# Nanobody variants against a methyltransferase domain-containing protein

The target was a methyltransferase domain-containing protein from Bacteria candidate phyla.

Target sequence: MIEKNIKKDWSEYYELTKNKPPSKLLIKALSYVKNKGKAVDIGGGGLKDTRYLLAEGFDVAVIDSSELMAKEAEKITSDKLHYFVVSFDRFNFPESTFNIANAQFSLSFNPPATFDDVFRNIKNSLVEGGIFCGQLFGVRDEWKDKPNMIFHTKEQVGKLFSDMEIIYFREEEKDDKTANGTPKHWHVFHIIARRP

Starting nanobody (VHH), numbered sequentially: EVQLLESGGGLVQPGGSLRLSCAASGRLSSKTILAWFRQAPGKERELVSEIDTEGSIDYADSVKGRFTISRDNSKNTLYLQMNSLKPEDTAVYYCNAVRQVGSFLFEYWGQGTLVTVSS

This is the structural model for those sequences.
């Protein structure tokens, strides 16, 4: 499981990101969503994307294992918000329900042992024509040796999405900073895909 | 198999314009994600602009308003119109294509074309 200093980093991450604009990939993905019905925000964190989805008219389920997400969610007065403090493998994903599943920089923090089941559950939770958007960390990411994280090759990403129509795919590899300003080599796949 | 060949690079003064072309030897379907990348000396290759399978276009912040990406499906060609060129735009420019076939994500790169912006 995540070490003590990772728990501290999540606290700082939540504070730094709660007032940020929504993810660019989510904004792009919404242009492909036909019906603004239901959304799931996977790893909602400080709720920047959840707030955006609510403002766009979605009923939102937001999932995060941290109680810090719940504290932020309690500040939002909306009948359309449903928050769940639960690990992704413990959440009961309803079948064929969501018009969009948003997973911004969250899925690669899922332990490897349960990742495939979690990802399958996310895909099955989409309606026909539903949209997935999010990232997966690649095997050249500087964090590749951290326990309880999963990293993929491009070939493995292709297999994960073989039953979906990829609309957008970008492999990004660069030296940049974490949210805390710490230097880091990033290897990231950015994906938007449609459930046919 | 798809092969990509860039052309249109050259030497231009600051404020000038160039139009890059990327001719594909194989058929580029509408389900192909197309992009221009560039690599300046001593720097990492960076994304300049891209078109997804639904025709949506994105630009790097550094080129927004100056560069325009387009495709011509009848000519199987990707273009990059570069206006108001700056010395920092000096780089080798690469054409890129990503195509999904089943579980495979095939990626193709051109050999690059040099753009030099210098007085």
């Amino acid at each position: 499981m995540i070490e003590k200093n990772i728990k501290k980093d999540w606290s700082e991450y939540y504070e730094l990101t709660k007032n940020k604009p929504p993810s660019k990939l989510l904004i792009k993905a919404l242009s492909y969503v036909k019906n603004k019905g239901k959304a799931v925000d996977i790893g909602g964190g400080g709720l920047k994307d959840t707030r955006y989805l609510l403002a766009e008219g979605f009923d939102v389920a937001v999932i995060d294992s941290s109680e810090l997400m719940a504290k932020e969610a309690e500040k939002i007065t909306s009948d359309k918000l449903h928050y769940f403090v639960v690990s992704f493998d413990r959440f009961n994903f309803p079948e064929s329900t969501f018009n969009i599943a948003n997973a911004q920089f969250s899925l690669s923090f899922n332990p490897p042992a349960t990742f495939d089941d979690v990802f399958r559950n996310i895909k099955n939770s989409l309606v026909e024509g539903g949209i997935f958007c999010g990232q997966l960390f690649g095997v050249r990411d500087e964090w590749k040796d951290k326990p309880n994280m999963i990293f993929h090759t491009k070939e493995q990403v292709g297999k994960l999405f073989s039953d979906m129509e990829i609309i957008y795919f970008r492999e990004e590899e660069k030296d940049d900073k974490t949210a805390n300003g710490t230097p880091k080599h990033w290897h990231v796949f950015h994906i938007i895909a449609r459930r046919p | 198999e798809v092969q990509l060949l860039e052309s249109g690079g050259g030497l231009v003064q600051p404020g000038g314009s160039l139009r890059l072309s990327c001719a594909a030897s194989g058929r580029l379907s509408s389900k192909t994600i197309l992009a221009w990348f560039r690599q300046a000396p001593g720097k990492e290759r960076e994304l300049v602009s891209e078109i997804d399978t639904e025709g949506s276009i994105d630009y790097a912040d550094s080129v927004k308003g100056r560069f325009t990406i387009s495709r011509d499906n009848s000519k199987n060609t990707l273009y990059l119109q570069m206006n108001s060129l700056k010395p920092e735009d000096t780089a080798v420019y690469y054409c890129n294509a990503v195509r999904q076939v089943g579980s495979f994500l095939f990626e193709y790169w051109g050999q690059g074309t040099l753009v030099t912006v210098s007085s």

All structures and binding effects described here were computed, and none was measured by experiment.

1. Ile33Ser, Ser56Ile and Leu105Val, made together in the starting nanobody, were predicted to be strongly deleterious. In the parent, Ile33 in CDR1 lay against target Tyr168 and Phe169, and Ser56 in CDR2 hydrogen-bonded to target Lys28. Leu105 in CDR3 covered target Lys154, Gly158, Ile166 and Phe169. The variant could not be placed reliably on the target. Shrinking two hydrophobic side chains around the same phenylalanine may have removed important packing, but the three effects could not be separated.

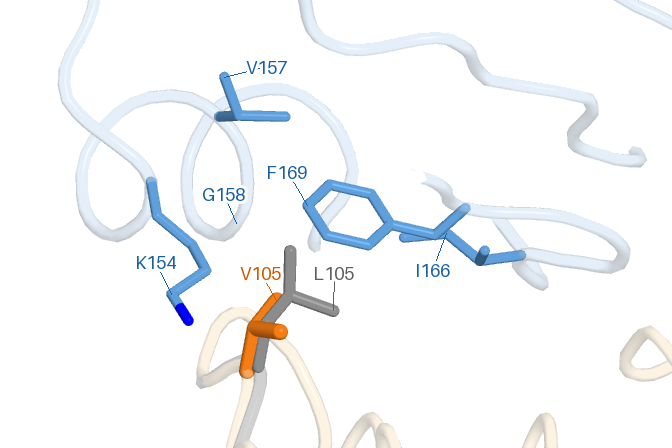
Leu105Val overlaid on the parent's pose, with the old side chain in gray, the new one in orange and target Lys154, Val157, Gly158, Ile166 and Phe169 in blue. Each close-up shows one of several predicted models, with close polar atoms joined by dashes; only those that persist from model to model count as bonds in the text.

2. Asp58Thr in CDR2 was computed to be highly unfavorable. Asp58 had formed a salt bridge with target Lys28, whereas the uncharged threonine hardly reached it. Binder Ser56 also lost its hydrogen bond to that lysine and settled against target Tyr32. The result suggested that a negative charge at position 58 helped hold CDR2 against this target helix.

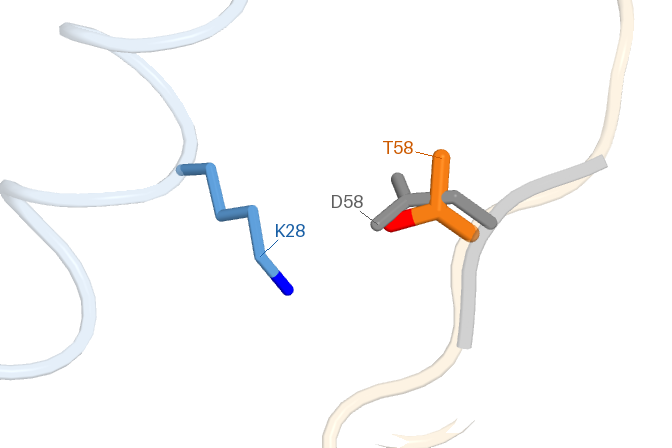
Asp58Thr beside target Lys28.

3. The variant with Ala35Ile, Ser56Met and Glu107Asn was expected to be a much weaker binder than the parent. Ala35 in CDR1 had only grazed target Arg170, and Ser56 had bonded to target Lys28. Glu107 in CDR3 had formed a salt bridge with target Lys154, although it also sat near the like charge of target Glu171. No dependable complex emerged for the variant. Loss of the salt bridge and crowding by the two larger side chains were both possible causes.

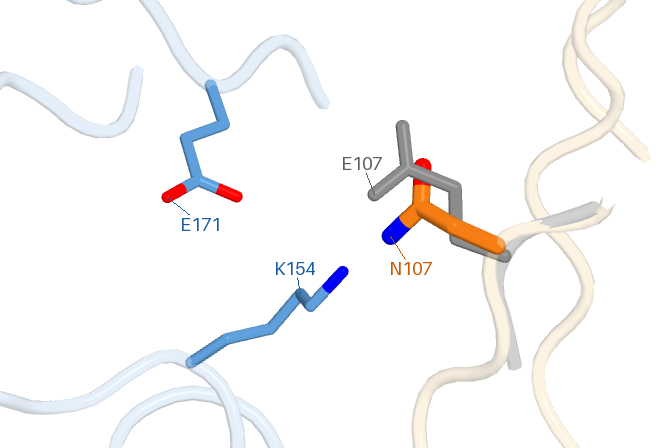
Glu107Asn overlaid on the parent's pose, with target Lys154 and Glu171.

4. Combining Lys31Arg, Thr53Ile and Gln100Arg was predicted to be severely deleterious. In the parent, Lys31 in CDR1 paired with target Glu165, and Thr53 in CDR2 hydrogen-bonded to the backbone of target Ile167. Gln100 in CDR3 bonded to the backbone of target Phe161, Met164 and Ile166. The variant's binding mode was uncertain. A glutamine amide can both donate and accept hydrogen bonds, and the longer, charged arginine may have been unable to take its place, though that change was not tested alone.

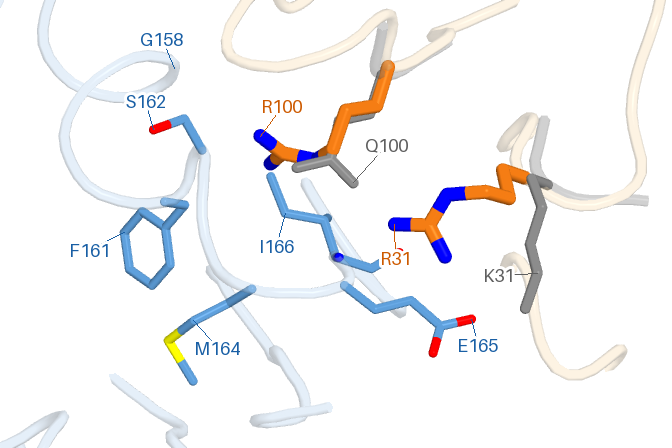
Gln100Arg and Lys31Arg overlaid on the parent's pose, near target Phe161, Met164, Glu165 and Ile166.

5. Ser56Gly in CDR2 was computed to be favorable, and this variant became the parent. The serine's hydrogen bond to target Lys28 disappeared, and glycine made only glancing contact with target Lys28 and Tyr32. Meanwhile, binder Glu54 no longer lay close to the like charge of target Glu165. Glycine allows backbone conformations that other residues disfavor, so the loop may have relaxed enough to outweigh the lost bond.

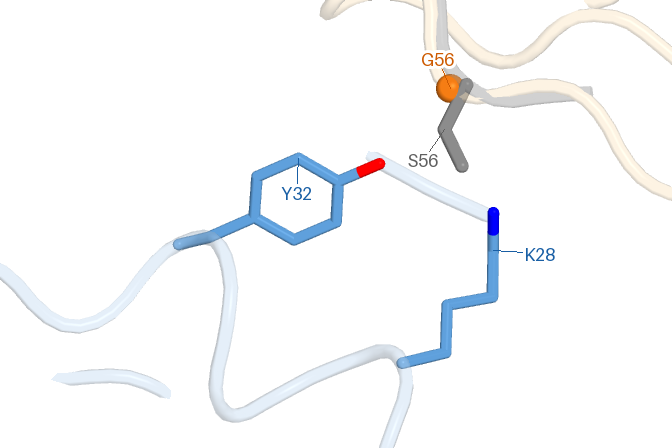
Ser56Gly beside target Lys28 and Tyr32.

6. Val98Phe in CDR3 was predicted to be neutral and was not kept. Valine had scarcely met target Phe169 in the parent, while the new ring packed against it. Elsewhere, binder Asn96 lost its hydrogen bond to target Arg170, and binder Asp52 and Leu105 lost their packing against target Tyr168 and Ile166, respectively. The aromatic contact appeared to be offset by these losses.

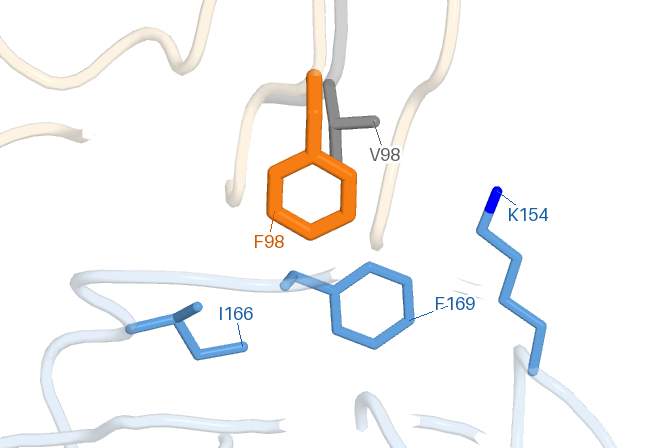
Val98Phe with target Lys154, Ile166 and Phe169.

7. The charge reversal Glu54Arg in CDR2 was computed to be strongly unfavorable. Both side chains rested on target Tyr32 and Ile167. Glutamate had formed a salt bridge with target Arg194, whereas arginine bridged to target Glu165 and brought a positive charge close to Arg194. In this parent, the repulsion and the lost pairing may have cost more than the new pairing returned.

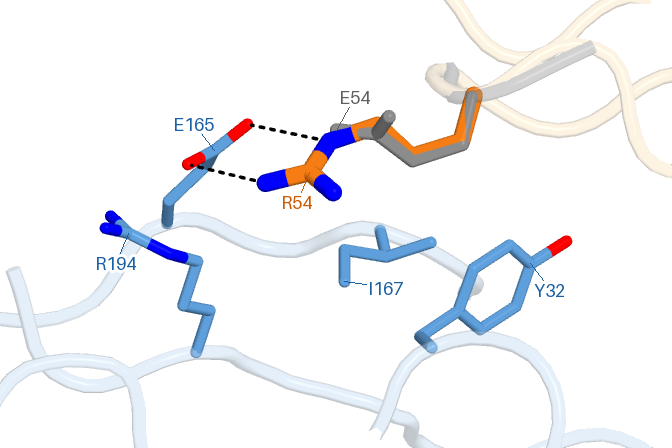
Glu54Arg with target Tyr32, Glu165, Ile167 and Arg194.

8. Three CDR3 changes, Gly102Arg, Ser103Tyr and Leu105Arg, were expected to give a far weaker binder. Gly102 had lightly brushed target Gly158 and Ser162, Ser103 had leaned on target Lys159, and Leu105 had filled the patch between target Lys154, Gly158, Ile166 and Phe169. The variant had no trustworthy placement. Two new positive charges near target lysines, added bulk and the loss of a hydrophobic anchor could each have contributed.

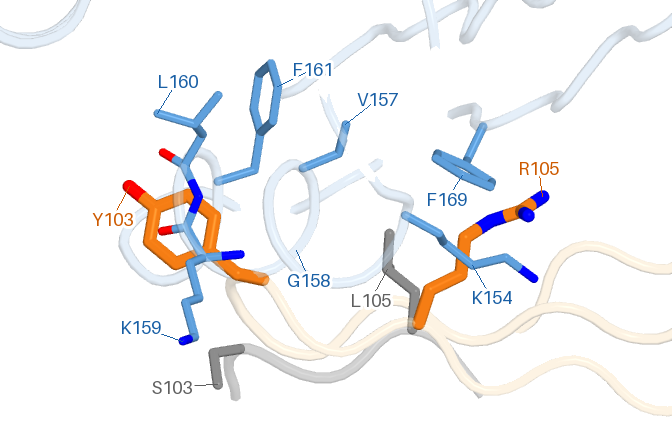
Leu105Arg and Ser103Tyr overlaid on the parent's pose, near target Lys154, Gly158, Lys159 and Phe169.

9. Asp52Ser, Asn96Ser and Val98Leu together were predicted to be highly deleterious. Asp52 in CDR2 had made a salt bridge with target Lys28, hydrogen-bonded to target Tyr32, and packed against target Ile167 and Tyr168. In CDR3, Asn96 had bonded to target Arg170, while Val98 had made little contact. The complex could not be modelled with confidence. Serine lacks the charge of aspartate and the reach of asparagine, so the polar contacts at both sites were plausibly weakened.

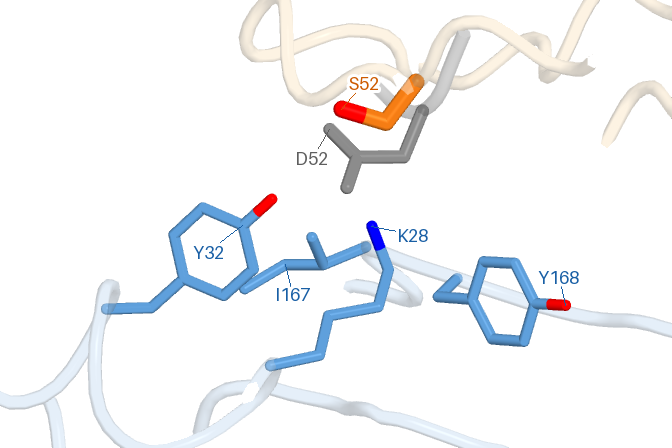
Asp52Ser overlaid on the parent's pose, with target Lys28, Tyr32, Ile167 and Tyr168.

10. The aromatic changes Thr53Trp, Val98Tyr and Glu107Tyr were computed to be very unfavorable. In the parent, Thr53 paired backbone to backbone with target Ile167, Val98 sat just within reach of target Phe169, and Glu107 bridged to target Lys154. No reliable arrangement was found for the variant. Three large rings may have crowded the target strand, and tyrosine could not supply the charge of Glu107.

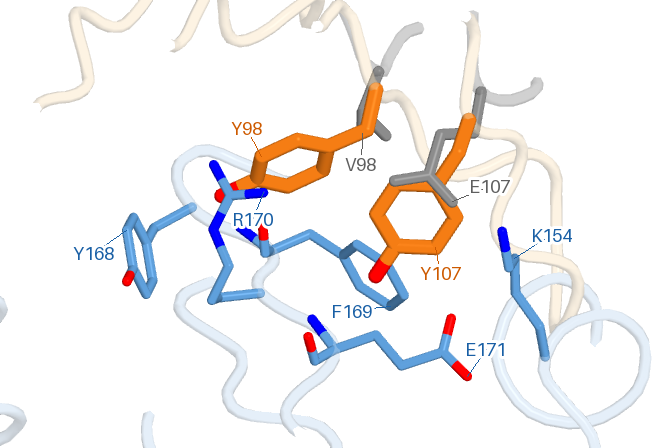
Glu107Tyr and Val98Tyr overlaid on the parent's pose, with target Lys154 and Tyr168 through Glu171.

11. Thr53Ile alone was predicted to be neutral, so the parent stayed unchanged. Isoleucine gave up the threonine side chain's hydrogen bond to target Ile167 but kept the bond between the two backbones, and it packed against target Glu165 and Ile167. Target Glu165 also gained a salt bridge with binder Lys31 and a like-charge approach from binder Glu54. The hydroxyl therefore seemed dispensable, and Thr53Ile by itself did not account for variant 4.

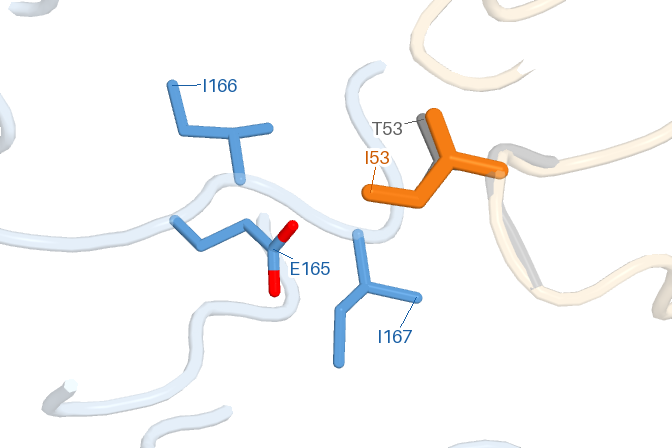
Thr53Ile with target Glu165, Ile166 and Ile167.

12. With Ile33Leu, Gly56Tyr and Leu105Met, the nanobody was expected to be a weaker binder. Leu33 preserved the packing against target Tyr168 and Phe169, and Tyr56 lay on target Ser31 and Tyr32, where glycine had offered little. Met105 still reached target Lys154, Ile166 and Phe169, but no longer Gly158. Binder Thr53 gained a hydrogen bond to the backbone of target Ile166, while binder Asp52 lost its packing against target Tyr168. These mixed shifts did not clearly explain the decline.

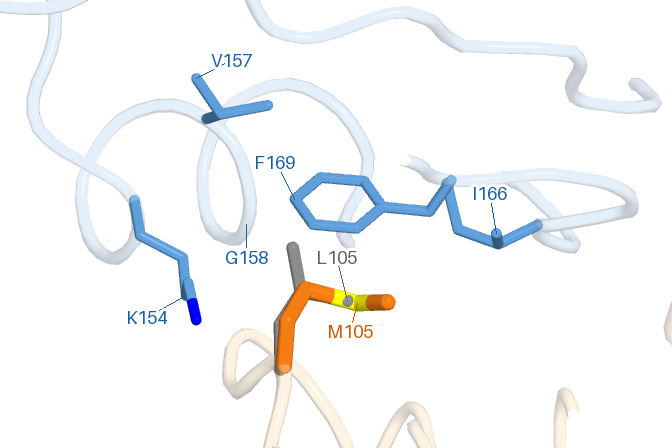
Leu105Met with target Lys154, Val157, Gly158, Ile166 and Phe169.

13. The combination of Glu54Arg, Val98Phe and Ser103Ala was predicted to be beneficial, and all three changes were carried forward. Arg54 again paired with target Glu165 while lying near target Arg194, and Phe98 again packed against target Phe169. Ala103 touched target Lys159 as serine had. The contacts of binder Asn96 with target Arg170 and of binder Leu105 with target Ile166 were lost. Alanine may have suited the aliphatic stem of the lysine, but it was not tested alone. The contacts did not explain why a set containing one strongly unfavorable and one neutral single change came out ahead.

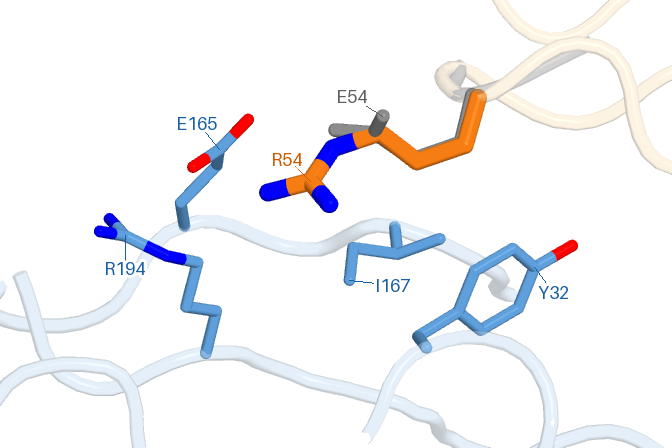
Glu54Arg in variant 13, with target Tyr32, Glu165, Ile167 and Arg194.

14. Phe98Val, Val101Arg and Phe104Leu, all in CDR3, were computed to be favorable and gave the next parent. The restored valine made only marginal contact with target Phe169. Binder Asn96 regained its bond to target Arg170, and binder Leu105 regained target Ile166 while leaving target Val157. Positions 101 and 104 had no consistent target contact before or after. The gain may have come from the recovered contacts or from indirect effects on the loop's shape or charge.

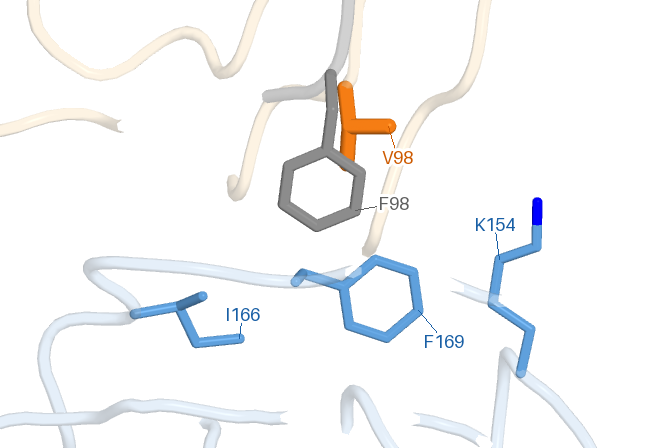
Phe98Val with target Lys154, Ile166 and Phe169.

15. Asp52Ser, Arg54Thr and Leu105Phe were together predicted to be strongly deleterious. In the parent, Asp52 engaged target Lys28, Tyr32, Ile167 and Tyr168, Arg54 bridged to target Glu165, and Leu105 occupied the patch beside target Ile166 and Phe169. The variant could not be positioned with any certainty. It removed the charges behind two salt bridges and put a rigid ring where leucine had fitted, and any of these could have disrupted the interface.

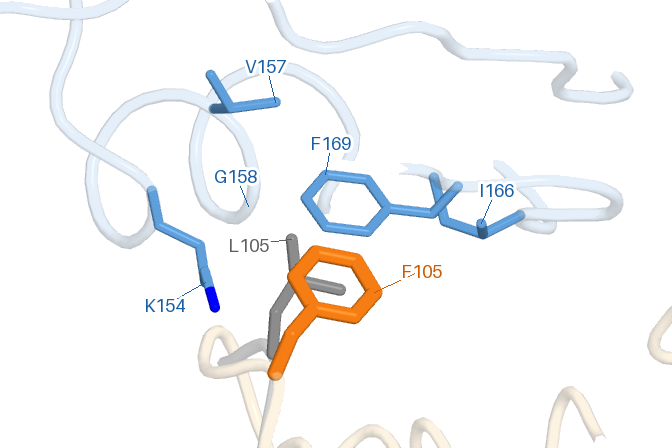
Leu105Phe overlaid on the parent's pose, with target Lys154, Val157, Gly158, Ile166 and Phe169.

The best design overall was variant 14, which differed from the start by Glu54Arg, Ser56Gly, Val101Arg, Ser103Ala and Phe104Leu. Its interface was modelled with confidence, and it was expected to be a much stronger binder than the starting nanobody.

Final sequence: EVQLLESGGGLVQPGGSLRLSCAASGRLSSKTILAWFRQAPGKERELVSEIDTRGGIDYADSVKGRFTISRDNSKNTLYLQMNSLKPEDTAVYYCNAVRQRGALLFEYWGQGTLVTVSS

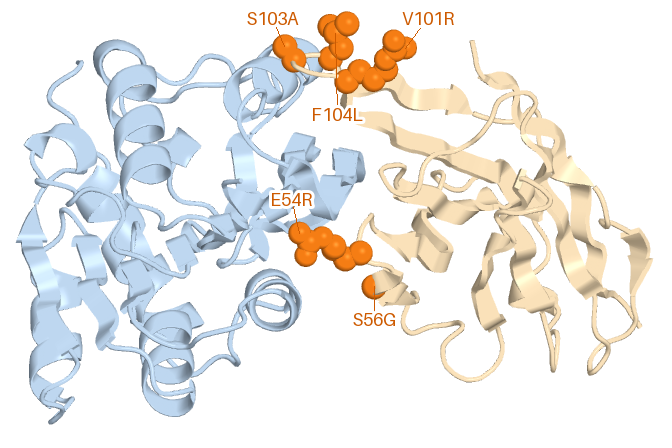
The final complex, with the target in pale blue, the binder in pale orange and the side chains that differ from the start as orange spheres.

The predictions favored a binder that followed the target strand from Glu165 to Arg170 and met the positive charges around it with acidic side chains. Binder Asp52 and Asp58 paired with target Lys28, framework Glu50 with target Arg170, and binder Glu107 with target Lys154. Of these, only Asp58 was supported by a single change. Hydrogen bonds to the target backbone came from the amide of binder Gln100 and from binder position 53, where threonine and isoleucine served about equally.

For hydrophobic packing, the favored designs kept medium-sized aliphatic residues, Ile33 and Leu105, around target Phe169. They also had small residues at the edges of the interface, with glycine at binder position 56 and, less certainly, alanine at 103. Valine was sufficient at 98. Binder position 54 lay between opposite target charges, and arginine there was favored only alongside CDR3 changes, so it should be judged in context.

The predictions argued against removing the acids facing target Lys28. On the evidence of combined changes only, they also disfavored shrinking Ile33 and Leu105, placing arginine at binder position 100 or 105, enlarging position 56, and loading several aromatic rings against the target strand.